Shaping a minibinder against a Weaselvirus HD/PDEase domain-containing protein

The starting design is a 74-residue minibinder that lays its strands and loops against a largely helical face of the target, an HD/PDEase domain-containing protein from Weaselvirus.

Target sequence: MFNTFTKCLELAVLAHKGQIDKIGIDYINHPIAVASKTMERTNKEEVHIAAILHDVVEDTVFSIEVLRQLGVPEYSLEIIKLLTKTKGEPNIEYYRRIREHEDAKLVKIADIEHNTSKWRIDLLDDPELKERLLGKYSYAMKALNFEVE

Starting design: MSIREKLKRGGEIFPLPKGFYAVSLPKNRIALVEVIKDEDGELSAIAEPILLSEFTEEEKEEIAEIVIEFVKSR

Here is the predicted structure of the unmutated complex.
Amino acid sequence: MFNTFTKCLELAVLAHKGQIDKIGIDYINHPIAVASKTMERTNKEEVHIAAILHDVVEDTVFSIEVLRQLGVPEYSLEIIKLLTKTKGEPNIEYYRRIREHEDAKLVKIADIEHNTSKWRIDLLDDPELKERLLGKYSYAMKALNFEVE
Amino acid sequence: MSIREKLKRGGEIFPLPKGFYAVSLPKNRIALVEVIKDEDGELSAIAEPILLSEFTEEEKEEIAEIVIEFVKSR
């Protein structure tokens, strides 16, 4: 059942309140979509929780320690930490550590799939931004499956 | 503005396991909807807000109807 996941969904809604994505809709739709896509590939609730919270540490004032104090399971926190790029970390190292963790990889693939949904990409007005994002996500998807340069 | 119109303007329905769906509407209004299928194959649904989301009973009924339509169209 969804008791712990539902509490973490509520937490994500609170943490992302007021945030708007690049196409002008409430940011919370992104974590929900990522969790929904992740649920198609795994039944592990702790991975679903990591998916719904995957951007909370990166994009909000909430830290790993605050999430732990709020009752987020430790395995979920492990995945969130792996998915949170540290300042100055090269992309190749970031993707390598995710590629080596099967559950973090599932969440990151779902993240990329949502960000590259055709309907979302088609709403981007700036062709230079569109090209840059598509290139970024093409590289990321390759790096999650193969060693890259 | 109706629920249907809000869904077109940045809202979305997200499938979850075990007959659940998340319905996100603009301004962080979210409902969790459980869809149940009876012995005769008839669908019913109950929509409940999460967190501080507020919905009238009419809005909850409309959300439930829309999710049932979504399920039937898949």

The binder's first strand sets F14 against target N29, I32 and A33, with L16 and P17 reaching target M39. One binder loop meets target D26 through the backbone at positions 27 and 28, while another rests I50 and L51 on the target helix spanning L9 to L14. Every structure and effect on binding here comes from computation, not experiment. Each candidate carries mutations in the binder and is compared with the template, the best design so far.

The first candidate combines F14Y, K18S, F20W and K27I. Besides the F14 and K27 contacts just described, F20 touches target M1, while K18 has no steady partner. The resulting binder is predicted to be far looser than the template. No reliable bound structure emerges, so contacts cannot explain the loss.

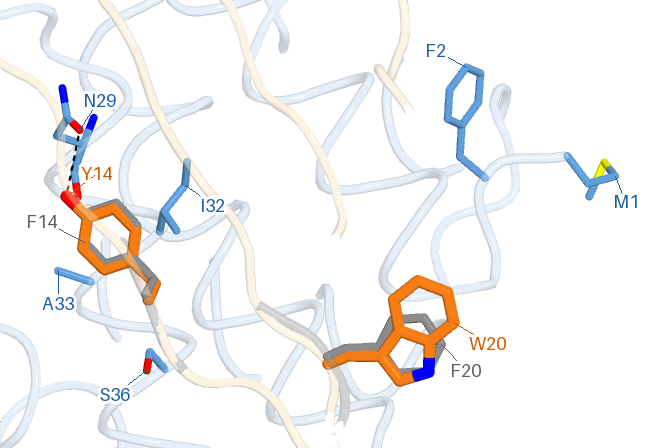
F14Y and F20W near target M1, N29, I32 and A33, with old side chains gray, new ones orange and target residues blue, as in every close-up. Throughout, dashed lines are the polar contacts of just the one model drawn; the discussion ignores those that don't recur across predictions.

Next come N28H, L32R and I66V. N28 bonds to target D26 through backbone, L32 on the third strand grazes target T6, and I66 in the second helix has no lasting contact. This variant is predicted to associate more readily and becomes the template. H28 lies against target V13, K17 and I28 and hydrogen-bonds to the V13 backbone, while R32 bonds to target T6. The ring probably fills space that asparagine leaves empty, though either new contact could contribute.

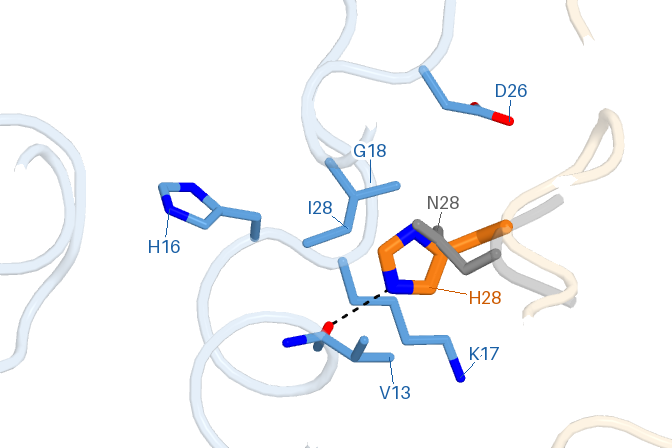
N28H among target V13, K17, D26 and I28.

S24N, H28W, I30F and L51R follow. S24 hydrogen-bonds to target N29, H28 occupies the site just described, I30 touches target V13 and I28, and L51 covers target E10, V13 and L14. Introducing these mutations is expected to lower binding sharply. The complex cannot be modelled reliably; all four side chains grow, so crowding is plausible.

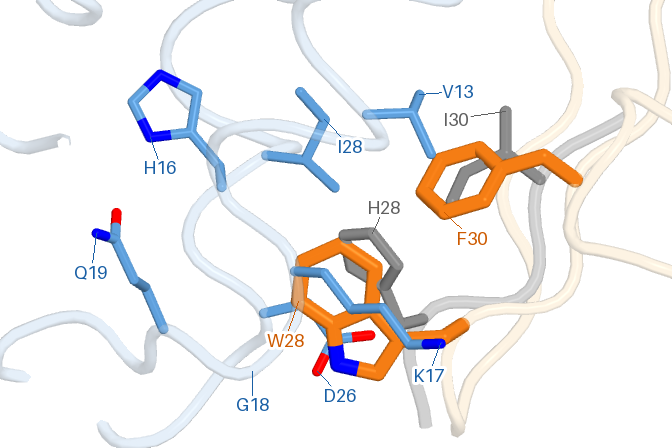
H28W and I30F near target V13, K17, D26 and I28.

F14V and R32I replace the ring on target N29, I32 and A33 and the arginine bonded to target T6. The computed verdict is strongly detrimental, with no dependable placement of the binder. Valine may be too short to cover the ring's patch, although the mutations are not separated.

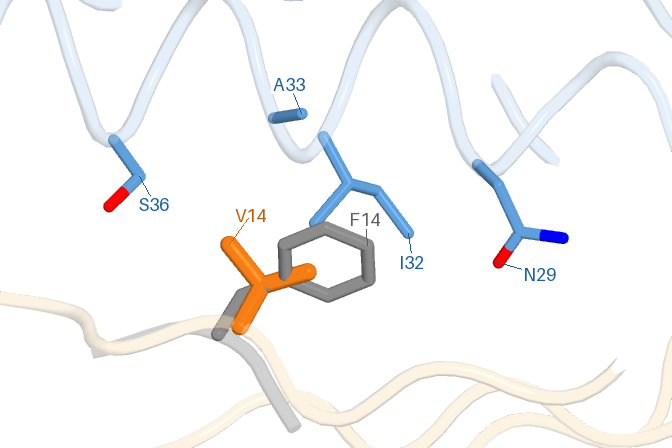
F14V beside target N29, I32, A33 and S36.

H28Y and I50V alter the histidine near target V13, K17 and I28 and the isoleucine on target E10 and V13. Modeling suggests that the binder gains affinity, and both mutations enter the template. Y28 hydrogen-bonds to the backbone of target H16, Q19, Y27 and I28 and lies along K17, G18 and D26, while V50 rests on target L9 and E10. Tyrosine likely suits this site because its ring packs against the loop while its hydroxyl reaches backbone polar groups.

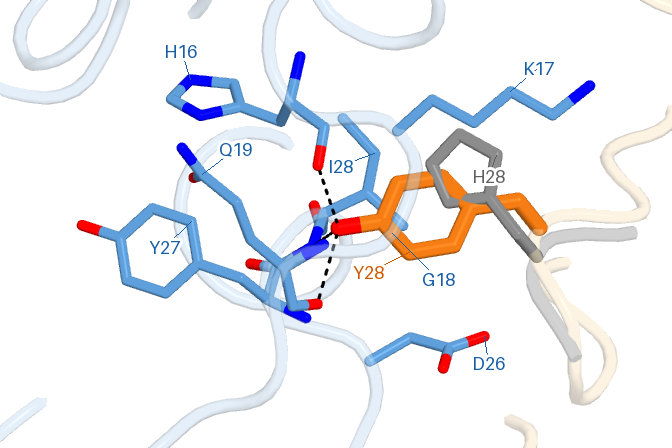
H28Y amid target H16, K17, G18, Q19, D26, Y27 and I28.

K6R changes a first-helix residue with no steady partner, and L51V shortens a side chain touching target L14. In predicted binding, the candidate is on par with the template, which stays. V51 meets target E10 instead, and binder L52 picks up target L14 and K17, perhaps compensating.

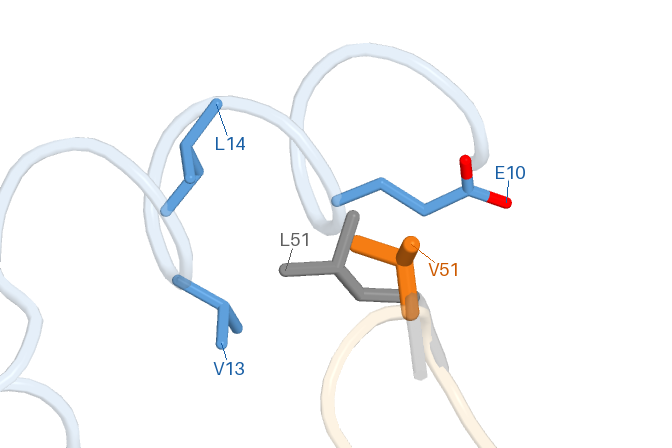
L51V near target E10, V13 and L14.

K27N, Y28Q, R32L and V50I alter the backbone partner of target D26, the tyrosine in the target loop, the bond to target T6 and the contact with target L9 and E10. The resulting binder is predicted to be looser. Positions 27 and 50 keep their contacts, and L32 still touches target T6 without the bond. Q28 lacks the tyrosine's network of hydrogen bonds, the likeliest cause.

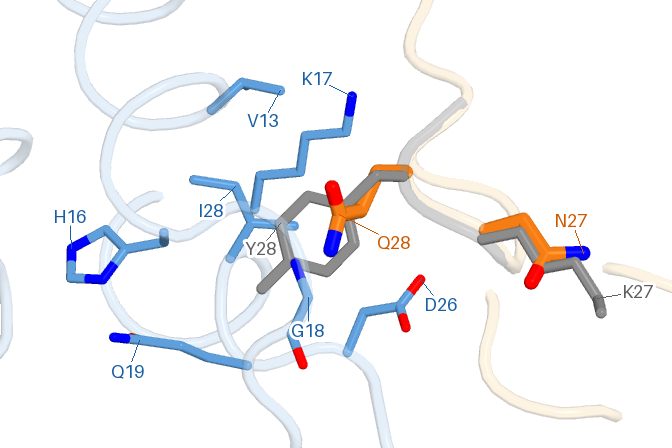
Y28Q and K27N near target K17, Q19, D26 and I28.

K6R, P17M, K27A and I36T come together. P17 touches target M39 and K27 has its backbone bond to target D26, while K6 and I36 have no steady partners. The variant is predicted to associate more readily, and all four are carried forward. M17 reaches target F5 as well as M39, and A27 retains the backbone bond. A flexible, nonpolar methionine suits that hydrophobic pair, but its share of the gain is unknown.

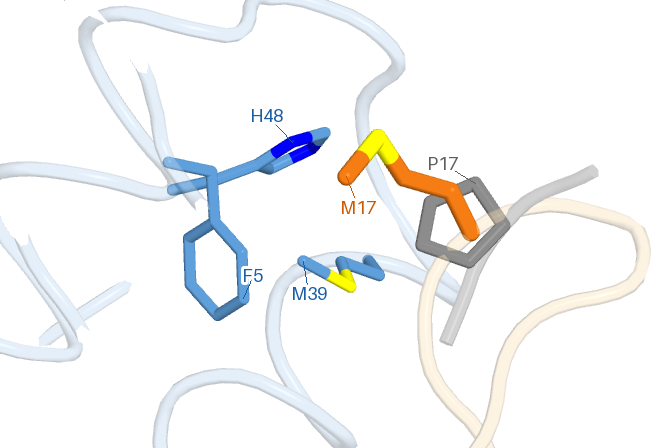
P17M beside target F5, M39 and H48.

In the candidate with E12D, P15L and R32N, the original E12 brushes target N29 and W119, P15 makes a backbone bond to target S36, and R32 bonds to target T6. Introducing the three is expected to lower binding. L15 keeps the backbone bond, D12 only skims target N29, and N32 hardly reaches target T6 and L9. These small changes do not single out a cause.

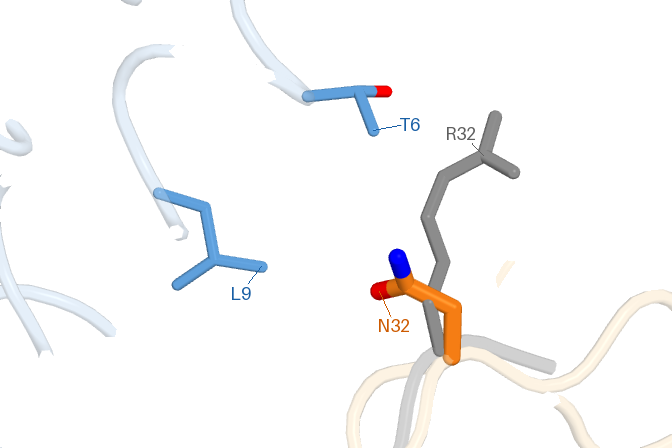
R32N near target T6 and L9.

F14Y, S24P, Y28G and L52N change two partners of target N29, the tyrosine in the target loop, and a leucine without steady contact. The computed verdict is strongly detrimental. Y14 shifts from target N29 toward S36, P24 cannot donate serine's hydrogen bond, and binder G10 loses its bond to target N29. G28 keeps only the backbone link to target D26. Weakening two sites at once probably explains the size of the drop.

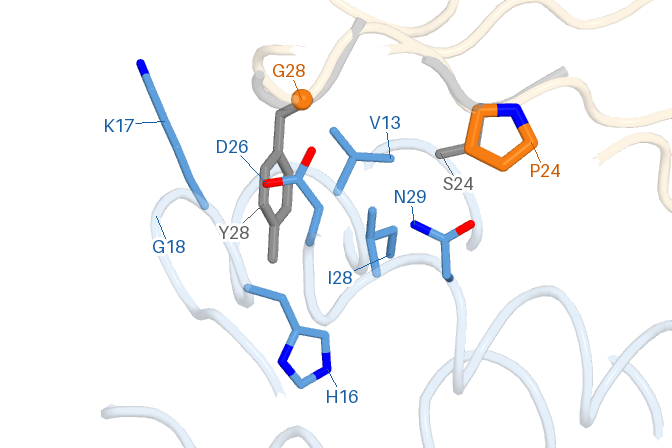
Y28G and S24P near target K17, D26, I28 and N29.

F14M and Y28D replace the rings on target N29, I32 and A33 and in the target loop. Modeling suggests a large loss of affinity. M14 retains target I32 and A33 but misses N29. D28 touches target K17 and bonds to the G18 backbone, yet gives up most of the tyrosine's contacts and brings a negative charge close to target D26, where repulsion is likely.

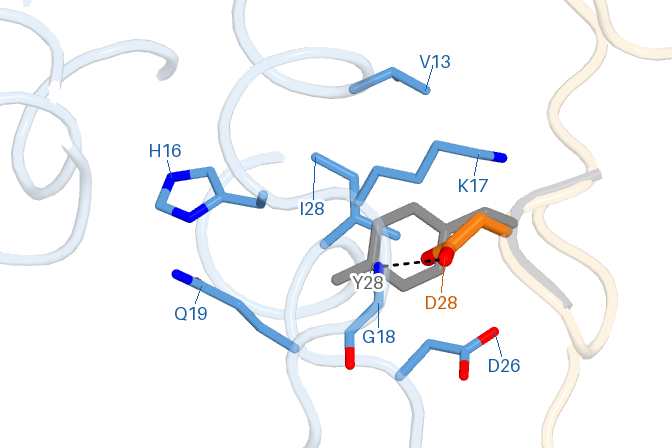
Y28D among target K17, G18, Q19 and D26.

F14Q, M17K and Y28F act on the same two rings and on the methionine against target F5 and M39. In predicted binding, this candidate is far inferior to the template, and no trustworthy complex results. Polar groups replace two hydrophobic side chains and the tyrosine hydroxyl disappears, any of which could matter.

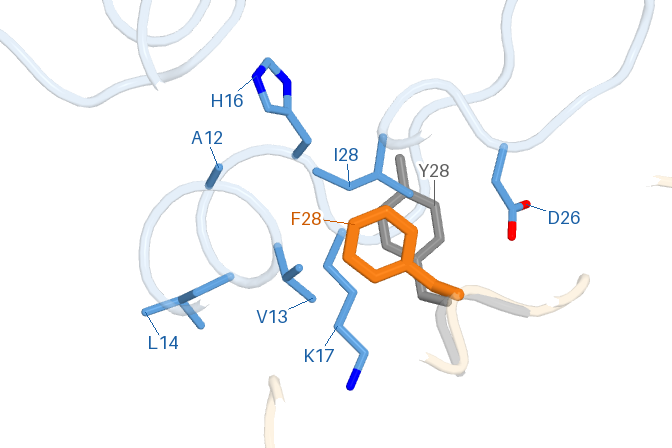
Y28F, overlaid on the template's pose, near target V13, H16, K17, D26 and I28.

A27E and L51F modify the backbone partner of target D26 and the leucine on target V13 and L14. The resulting binder is predicted to be about as tight as the template, which is retained. E27 keeps the backbone bond, and F51 adds packing and a backbone bond to target E10. More contacts need not mean a better design.

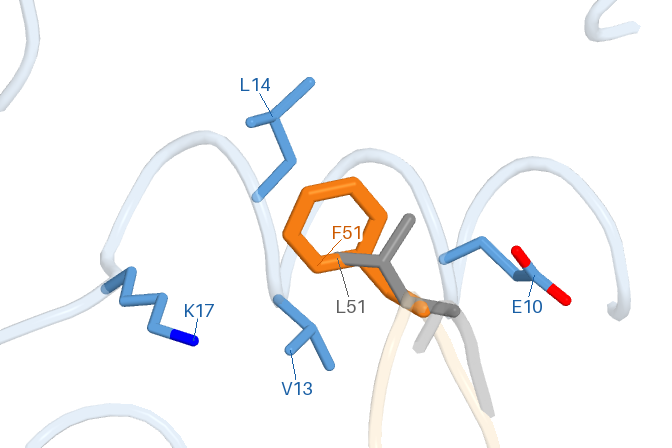
L51F against target E10, V13 and L14.

F14Y, S24T, A27Q and V50I involve two partners of target N29, the backbone link to target D26 and the valine on target L9 and E10. This variant is predicted to associate less readily. Y14 and T24 both hydrogen-bond to target N29 and I50 adds target V13, but binder G10 and Q27 lose their backbone bonds, and Y28 trades target H16 for V13. The small rearrangement may cost more than the additions repay.

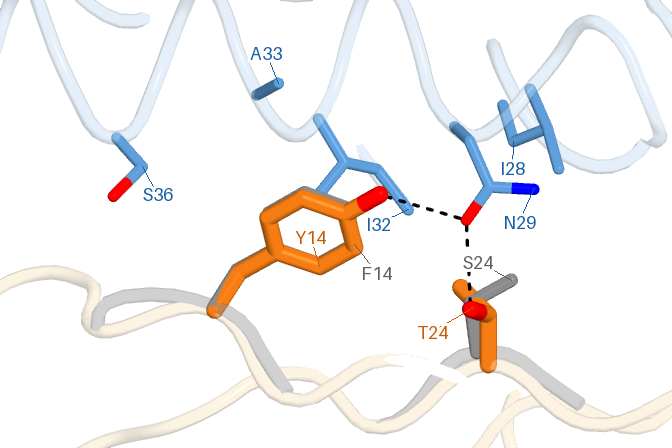
F14Y and S24T near target I28, N29, I32 and A33.

A27H and L51W revisit the backbone partner of target D26 and the leucine on target V13 and L14. Introducing them is expected to leave binding intact, and the template is unchanged. H27 preserves the bond, while W51 lies on target E10 and L14. Position 51 accepts valine through tryptophan, suggesting an open surface rather than a fitted pocket.

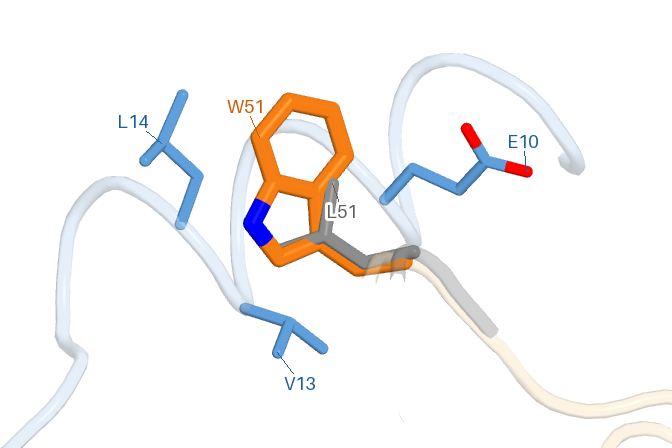
W51, from the L51W mutation, beside target E10, V13 and L14.

G10A, E12Y, P15F and L16M cluster in and just before the first strand. G10 and P15 make backbone bonds to target N29 and S36, E12 brushes target N29 and W119, and L16 touches target F5 and M39. The computed verdict is strongly detrimental. The binder shifts: F15 takes over the patch of F14, M16 inherits the bond to target S36, and A10 and Y12 have no steady contact. The strand appears to slip by one residue, perhaps because a second phenylalanine competes for the same site.

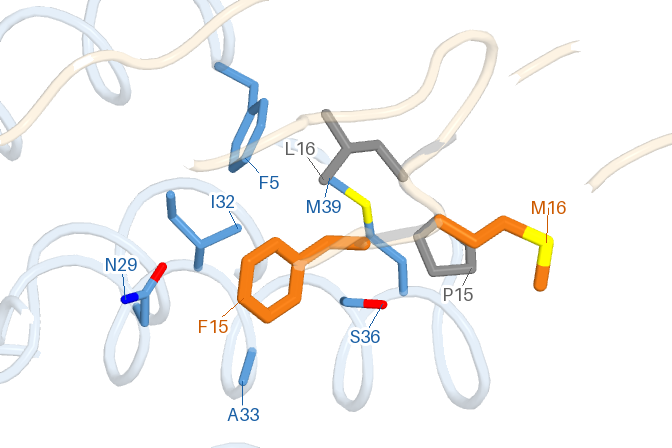
P15F and L16M near target F5, N29, I32, A33, S36 and M39.

F14I, L16I and L25K replace the ring on target N29, I32 and A33, the leucine on target F5 and M39, and a leucine grazing target D26. Modeling suggests that the binder loses much of its affinity. No bound arrangement is convincing, so it is only a guess that isoleucine's branched shape fits these surfaces poorly.

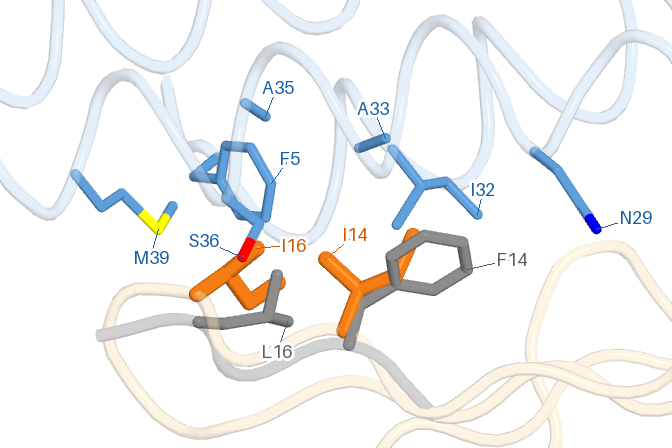
F14I and L16I, overlaid on the template's pose, near target F5, N29, I32, A33 and M39.

M17I and R32L change the contacts with target F5 and M39 and with target T6. In predicted binding, the candidate is on par with the template and does not replace it. I17 keeps target M39, both it and binder L16 lack F5, and L32 only grazes target T6. Apparently neither the F5 contact nor the arginine's hydrogen bond is essential, which tempers any credit given to them earlier.

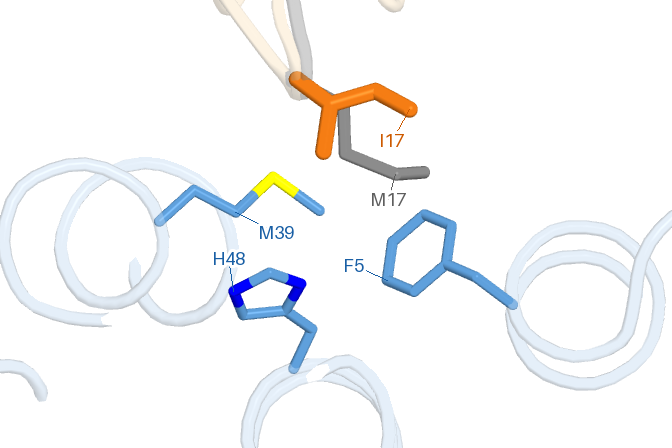
M17I near target F5, M39 and H48.

F14T, Y28F and V50H alter the ring on target N29, I32 and A33, the tyrosine bonded to the target loop, and the valine on target L9 and E10. The resulting binder is predicted to be far looser, with no credible complex to inspect. Losing both a ring and a hydroxyl may be responsible, but neither is tested alone.

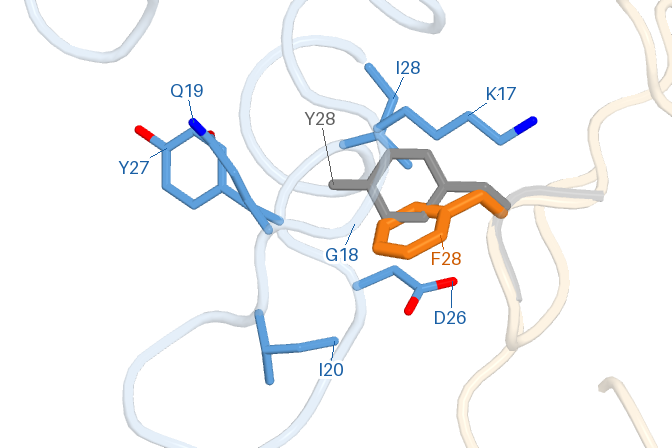
Y28F, overlaid on the template's pose, near target K17, G18, Q19, D26, Y27 and I28.

The best design overall is the template established by the eighth candidate. It carries K6R, P17M, K27A, N28Y, L32R, I36T, I50V and I66V, has a confidently modelled interface, and is predicted to bind far better than the start.

Final design: MSIRERLKRGGEIFPLMKGFYAVSLPAYRIARVEVTKDEDGELSAIAEPVLLSEFTEEEKEEIAEVVIEFVKSR

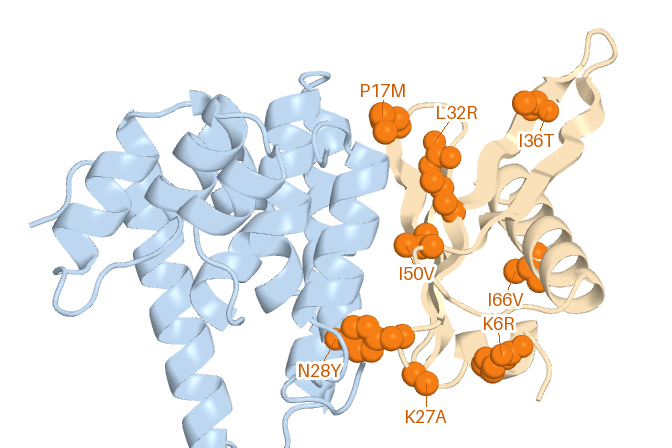
The final complex, with the target pale blue, the binder pale orange and side chains that differ from the start as orange spheres.

The predictions favor two aromatic anchors on the binder: phenylalanine at 14, on target N29, I32 and A33, and tyrosine at 28, bonded to the backbone of target H16, Q19, Y27 and I28. Every candidate that replaces either fares worse, though always alongside other mutations. Around them, the favored binder keeps G10 and S24 bonded to target N29, P15 bonded to target S36, nonpolar residues at 16 and 17 on target M39, and valine at 50 on target L9 and E10.

Elsewhere the predictions allow more freedom. Binder position 27 works through its backbone, 51 accepts hydrophobic side chains of many sizes, and 32 can be arginine or leucine. They argue against small or polar replacements at 14, a short or acidic residue at 28 beside target D26, and changes that push the first strand out of register.